Side-chain recognition in a minibinder designed against ladderlectin-like protein

The target is ladderlectin-like, a protein from the fish family Labridae.

Target sequence: MTFSMHEGDTAMFAAAEEKAPAQGRFFFCPGDWVRYKSSCFLYVNTNYSWDIAEDHCAYLGAALASAHDMFDYSFLQSLALEAGGSTAWVGGFYFERWRWVDHSRFVEFNWDSYNPLYDNKCMYLQSTVGWANGSCDTKRPYICMRRTDTC

Starting minibinder: MYKFSSSLSSGSKEERLEEAVLGLEQGVSFDEAMKLFEDSSDSDTYLIKKYLKHVSEKVKEARQ

Co-folded model of the target and the binder:
Amino acid sequence: MTFSMHEGDTAMFAAAEEKAPAQGRFFFCPGDWVRYKSSCFLYVNTNYSWDIAEDHCAYLGAALASAHDMFDYSFLQSLALEAGGSTAWVGGFYFERWRWVDHSRFVEFNWDSYNPLYDNKCMYLQSTVGWANGSCDTKRPYICMRRTDTC
Amino acid sequence: MYKFSSSLSSGSKEERLEEAVLGLEQGVSFDEAMKLFEDSSDSDTYLIKKYLKHVSEKVKEARQ
């Protein structure tokens, strides 16, 4: 079952929110999080701006997801497709160059559309094609990623 | 010994971000690192805030 903030959006900001378990001693993902490589991923089917989506991932002890090859991208697409979504915010943003919010190395690949950078500084996946950039204020579902190998 | 300088606000945005990340990695506080961007009229400062917050959390985690 995919975690959704849809019903709890206001409560998530007004009340204490449940945090994802931090310990991965047995390297498994809690609840609705899906394991891929050394991380746990959650598709959140709630429409937020990139900024607010990132805040929620951070509250859960995670970050908006990063991807570093076509296998990573295909996995993220499968999460969106399984949830019935067509797009999702990921952790890519532009500040002088493209970066991942989790501070991992950005390698440019798989762009489908590339809009003018003066306004379109946030990166999202598309469930049937490659990356796109859009206004960070647009509300979209998103994917959180929490590493489990940092011990 | 590393010496962080928040007065580098006259540097390029890339140089300021690199200095902020380095400072955080050397134990400079998040609030001090953000001073490199405090007089920016750039609407993108909130993106940098998220980025630097993650660096800060990684540093805290590594010290445990």

All structures and effects described here come from computational prediction, and none has been confirmed by experiment.

The first design carries L47A and is strongly disfavored by the calculation relative to the starting sequence, which remains the reference, or best design so far. Leu47, on the binder's third helix, rests against the target's Trp50 and Phe93. With alanine there, no reliable binding pose emerges, which suggests that these aromatic rings need a substantial hydrophobic partner.

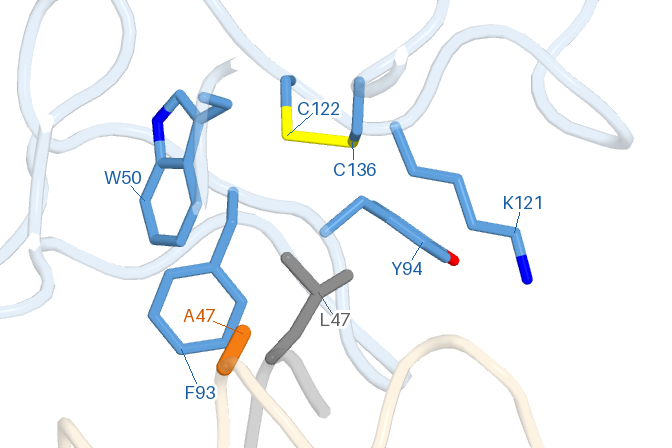
L47A is shown near Trp50 and Phe93, with the old side chain gray, the new one orange and target residues blue. In every panel, a dashed line is a polar contact in that particular model; the text counts only contacts that most of the models share.

E25H with L47V also gives a far poorer predicted binder. Glu25, on the first helix, has no consistent target contact, so suspicion falls on Val47, though the mutations are not separated. Valine is hydrophobic but may be too short to reach the target's Trp50 and Phe93, and the complex cannot be modelled with confidence.

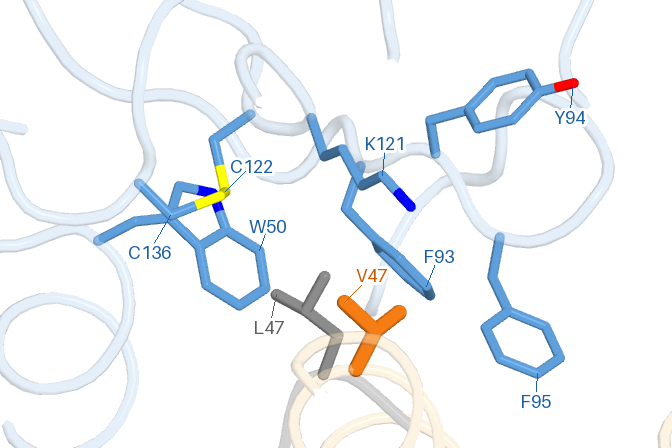
L47V is overlaid on the reference pose near the target's Trp50 and Phe93.

With Y51D and K58R, the modelled interaction gets much weaker. On the third helix, Tyr51 lies against the target's Phe93, Arg99, Trp100, Val101 and His103 and hydrogen bonds to His103, while Lys58 bonds to the backbone of the target's Asp102. The variant has no dependable pose. Trading a broad ring for a small charged group is the likelier cause, although Arg58 may contribute.

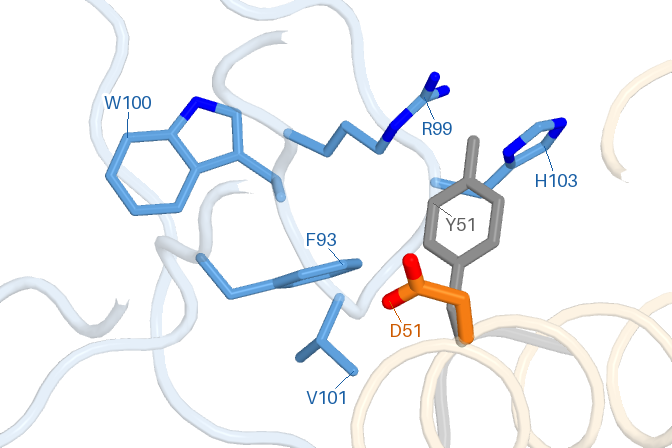
Y51D is overlaid on the reference pose near the target's Phe93, Arg99, Val101 and His103.

I48L is disfavored by the calculation. Both side chains reach from the third helix to the target's Phe95, so the contacts do not explain the loss. Isoleucine's branching may simply fit better.

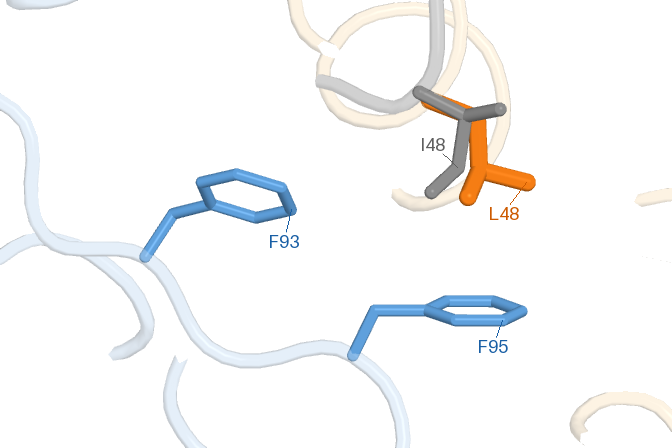
I48L is shown beside the target's Phe93 and Phe95.

The pair F37L and Y46W produces a much poorer predicted binder, whose placement on the target is uncertain. In the reference, Phe37 on the second helix grazes the target's Phe95, and Tyr46 on the third lies against the target's Asp51. Losing the first ring could disturb the packing, or enlarging the second could crowd the interface.

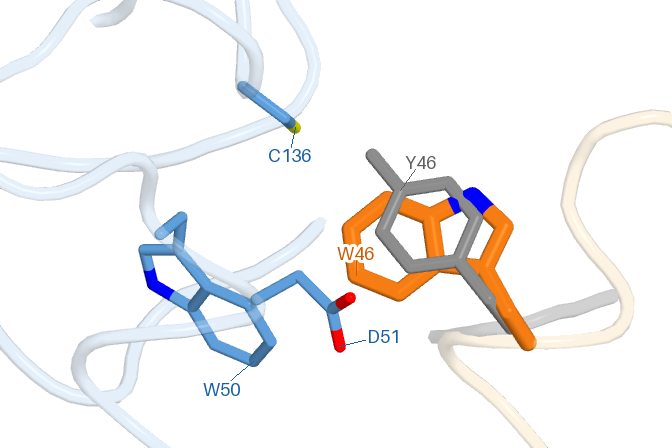
Y46W is shown near the target's Trp50, Asp51 and Cys136.

E14D is favored by the calculation and becomes the reference. Aspartate on the first helix keeps the salt bridges that glutamate makes with the target's Arg97 and Arg99. Meanwhile, the binder's Leu47 gains contact with Lys121, and its Tyr51 adds a backbone hydrogen bond to His103. Its Asp44 stops packing against Lys121, and Tyr51 leaves Trp100. The shorter acid may let the binder settle into a better position.

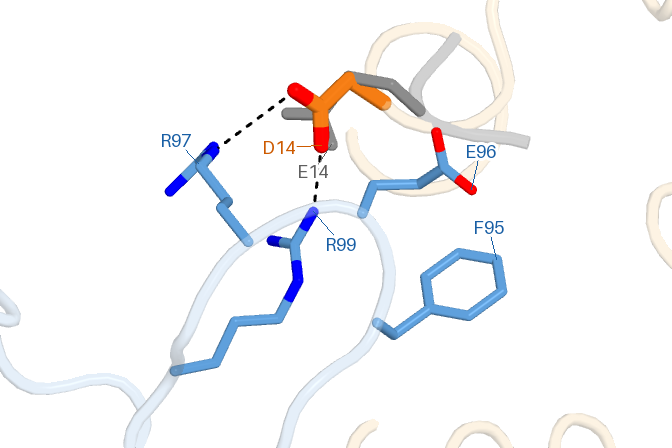
E14D is shown with the target's Phe95, Glu96, Arg97 and Arg99.

Adding F37Y and K50R weakens the modelled interaction. Tyr37 loses the contact that Phe37 now makes with the target's Phe95. On the third helix, Lys50 forms salt bridges with the target's Asp51 and Asp55, whereas Arg50 pairs with Glu54 and Asp55. The binder's Leu47 also loses Lys121. Either the lost packing or the shifted charge pairing could be responsible.

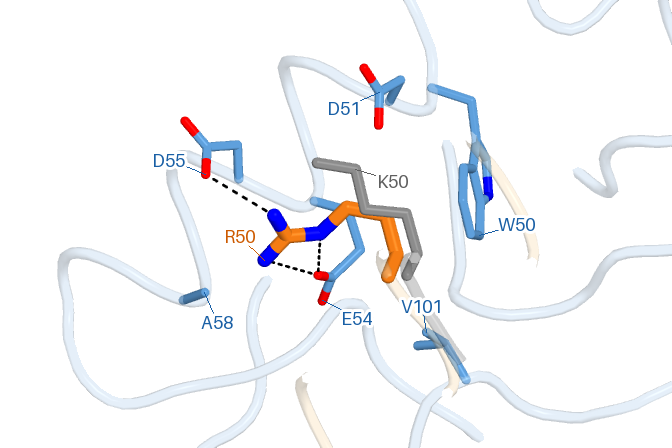
K50R is shown near the target's Trp50, Asp51, Glu54 and Asp55.

V21S with K50H leaves predicted binding about the same, and the reference stands. Position 21, on the first helix, only brushes the target's His103 with either side chain. His50 gives up lysine's salt bridges but lies against the target's Trp50, Asp51, Glu54 and Asp55 and hydrogen bonds to the Asp51 backbone. Packing and hydrogen bonding can apparently stand in for charge pairing here.

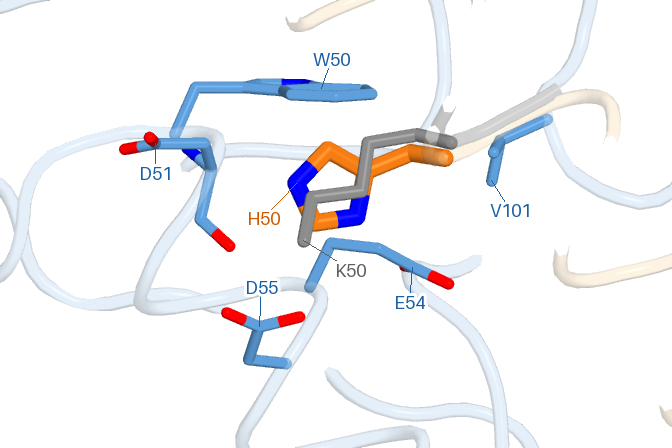
K50H is shown near the target's Trp50, Asp51, Glu54 and Asp55.

S40L makes little difference to the calculation and is not kept. Unlike serine, leucine in this binder loop reaches the target's Phe95, and the binder's Leu47 gains Cys136. However, the binder's Asp44 loses Phe95 and Leu47 loses Lys121, so the gains and losses may cancel.

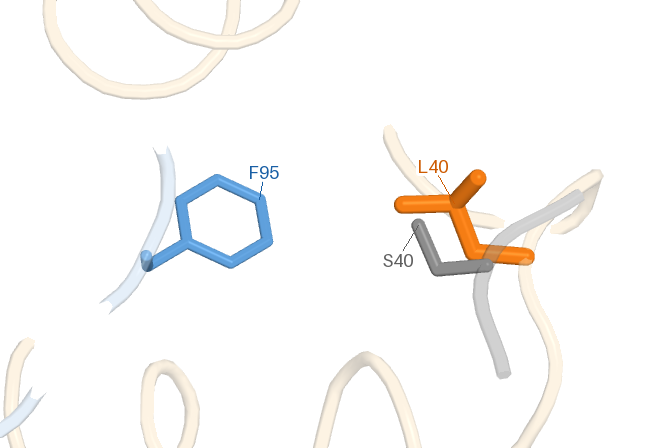
S40L is shown beside the target's Phe95.

G11M and E57K together give a better predicted binder, which becomes the reference. Loop position 11 has no lasting target contact before or after. On the third helix, Lys57 donates a hydrogen bond to the backbone of the target's Gly61, something glutamate cannot do. The binder's Glu18 also gains a salt bridge to Arg97, and its Asp14 meets Glu96. These contacts plausibly help, but neither mutation can be credited alone.

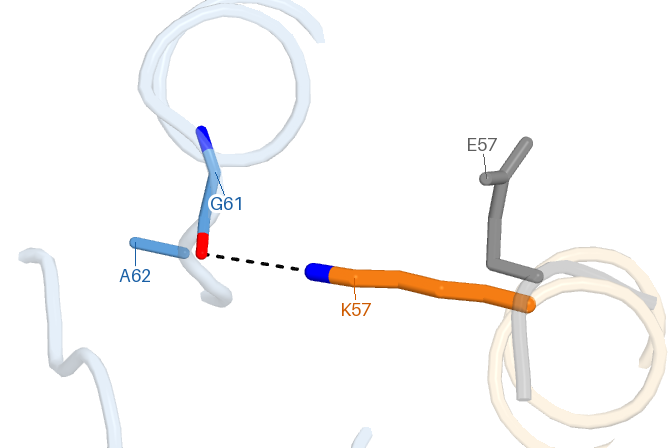
E57K is shown near the target's Gly61 and Ala62.

A design combining E18I and D44E is heavily disfavored by the calculation and yields no trustworthy pose. Isoleucine on the first helix removes the charge that pairs with the target's Arg97. Asp44, on the third helix, touches the target's Phe95 and forms a salt bridge with Lys121, and the longer glutamate may not fit that spacing. Either change could account for the result.

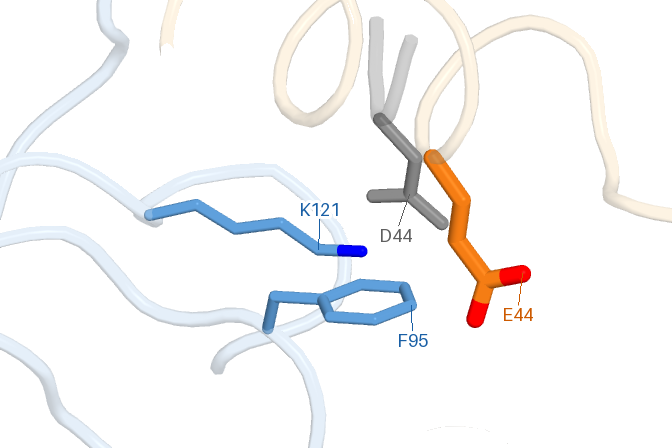
D44E is shown with the target's Phe95 and Lys121.

The modelled interaction gets far weaker with L47F and K57N. Phe47 still meets the target's Trp50 and Phe93 but exchanges Lys121 for Cys122 and Cys136, and Asn57 loses the bond to Gly61. The binder's Phe37 also leaves Phe95, and its Tyr51 loses the backbone bond to His103, although Val21 and Lys50 gain contacts. The larger ring may displace the binder, but its effect is entangled with the loss of Lys57.

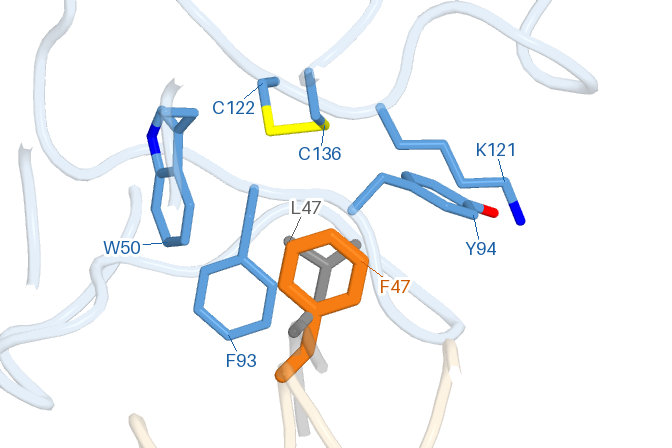
L47F is shown among the target's Trp50, Phe93, Lys121, Cys122 and Cys136.

S43T with Y46K, both on the third helix, strengthens the modelled interaction and becomes the reference. Thr43 lightly touches the target's Lys121 and Cys136, where serine has no regular contact. Lys46 lies against the target's Asp51, which Tyr46 by now only skims. A positive side chain should suit this acidic surface, though no salt bridge is seen and the gain belongs to the pair.

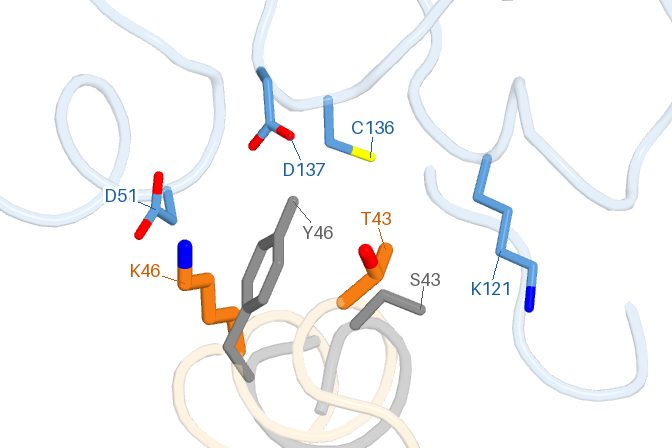
Y46K and S43T are shown near the target's Asp51, Lys121, Cys136 and Asp137.

K49E is essentially neutral in the calculation and is not retained. Neither side chain engages the target from this third-helix position, which probably explains why reversing the charge matters so little.

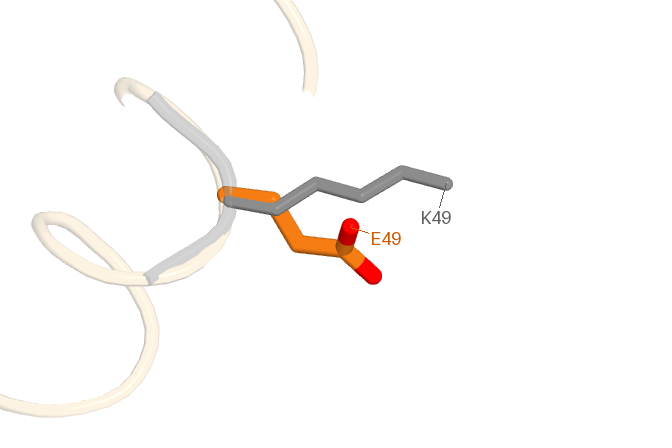
K49E is shown with no target residue close enough to draw.

Combining E19D and K58S gives a poorer predicted binder. Glu19 on the first helix and Lys58 have no persistent target contact in this reference, and neither do their replacements. The contacts leave the decline unexplained.

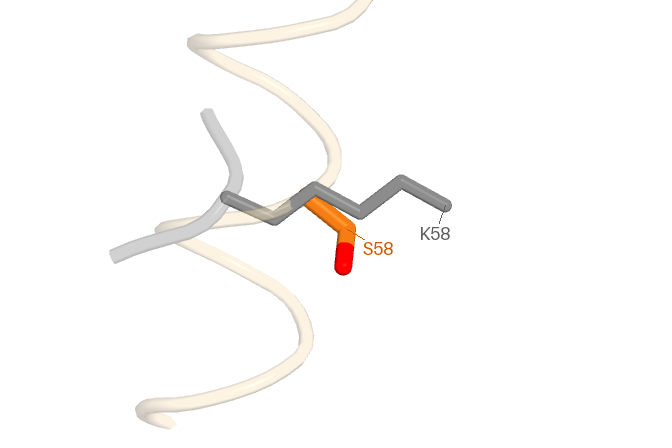
K58S is shown in the design with E19D, with no target residue near enough to draw.

When K58S is paired with S9K, predicted binding hardly changes, and the reference stays. Neither loop position 9 nor position 58 holds a target contact before or after. Ser58 thus seems tolerable, which points tentatively to E19D in the previous design, perhaps because aspartate is less suited to a helix.

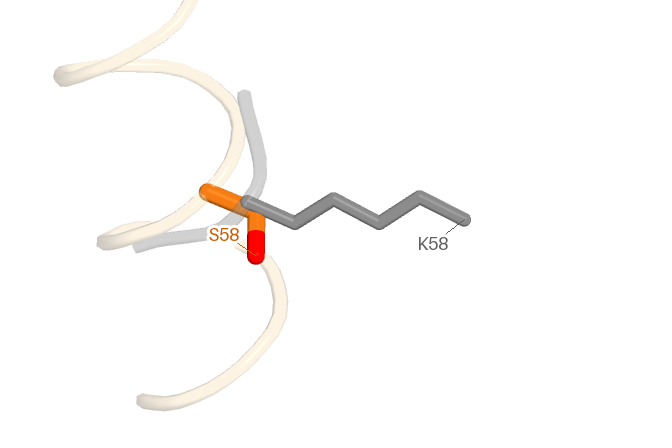
K58S is shown in the design with S9K, with no target residue near enough to draw.

L47Y with H54K is strongly disfavored by the calculation, and no convincing complex forms. In the reference, Leu47 fits among the target's Trp50, Phe93, Lys121 and Cys136, where tyrosine may be too bulky. The binder's His54, on the same helix, hydrogen bonds to the target's Glu54 and rests on Ala63 and Val101, a fit that flexible lysine may not reproduce. Their separate effects are unknown.

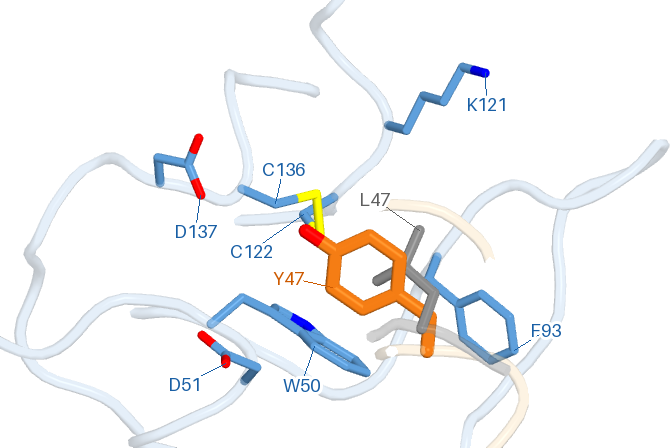
L47Y is shown near the target's Trp50, Phe93, Lys121 and Cys136.

The best design overall carries G11M, E14D, S43T, Y46K and E57K. It is a far better predicted binder than the starting sequence, and its interface is modelled with confidence.

Final minibinder: MYKFSSSLSSMSKDERLEEAVLGLEQGVSFDEAMKLFEDSSDTDTKLIKKYLKHVSKKVKEARQ

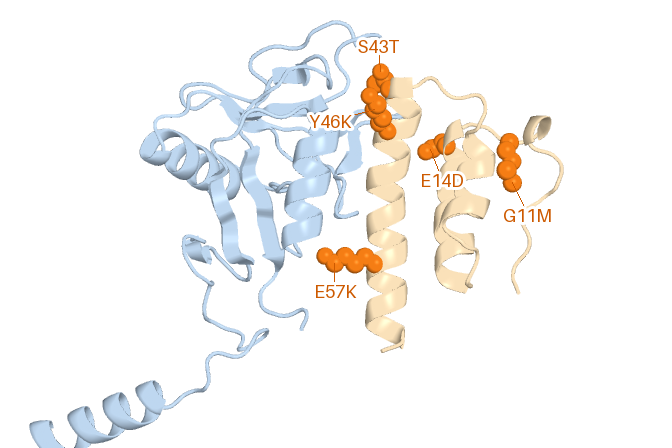
The final complex has the target in pale blue, the binder in pale orange and side chains that differ from the start as orange spheres.

The predictions favor a binder whose third helix carries a closely fitted hydrophobic center. Leucine suits position 47, against the target's Trp50 and Phe93, and every design with a smaller or aromatic residue there fares much worse, although only alanine is tested alone. Isoleucine is preferred to leucine at 48, beside the target's Phe95, which the binder's Lys13, Leu17 and Phe37 also cover. The binder's Tyr51 and His54 combine ring packing with hydrogen bonds to the target's His103 and Glu54, respectively, and appear worth preserving.

Around this center, the calculation favors complementary charge with the right reach. Aspartate outperforms glutamate at binder position 14, facing the target's Arg97 and Arg99, and the evidence from paired mutations supports keeping Glu18 and Asp44. Lysines at binder positions 46 and 50 suit the target's acidic Asp51 and Asp55, with histidine apparently acceptable at 50, while Thr43 and Lys57 each arrive as part of a favored pair. The changes to avoid, on these predictions, are resizing Leu47, replacing the binder's interface rings at 37, 51 and 54, and assuming that a similar side chain will fit equally well.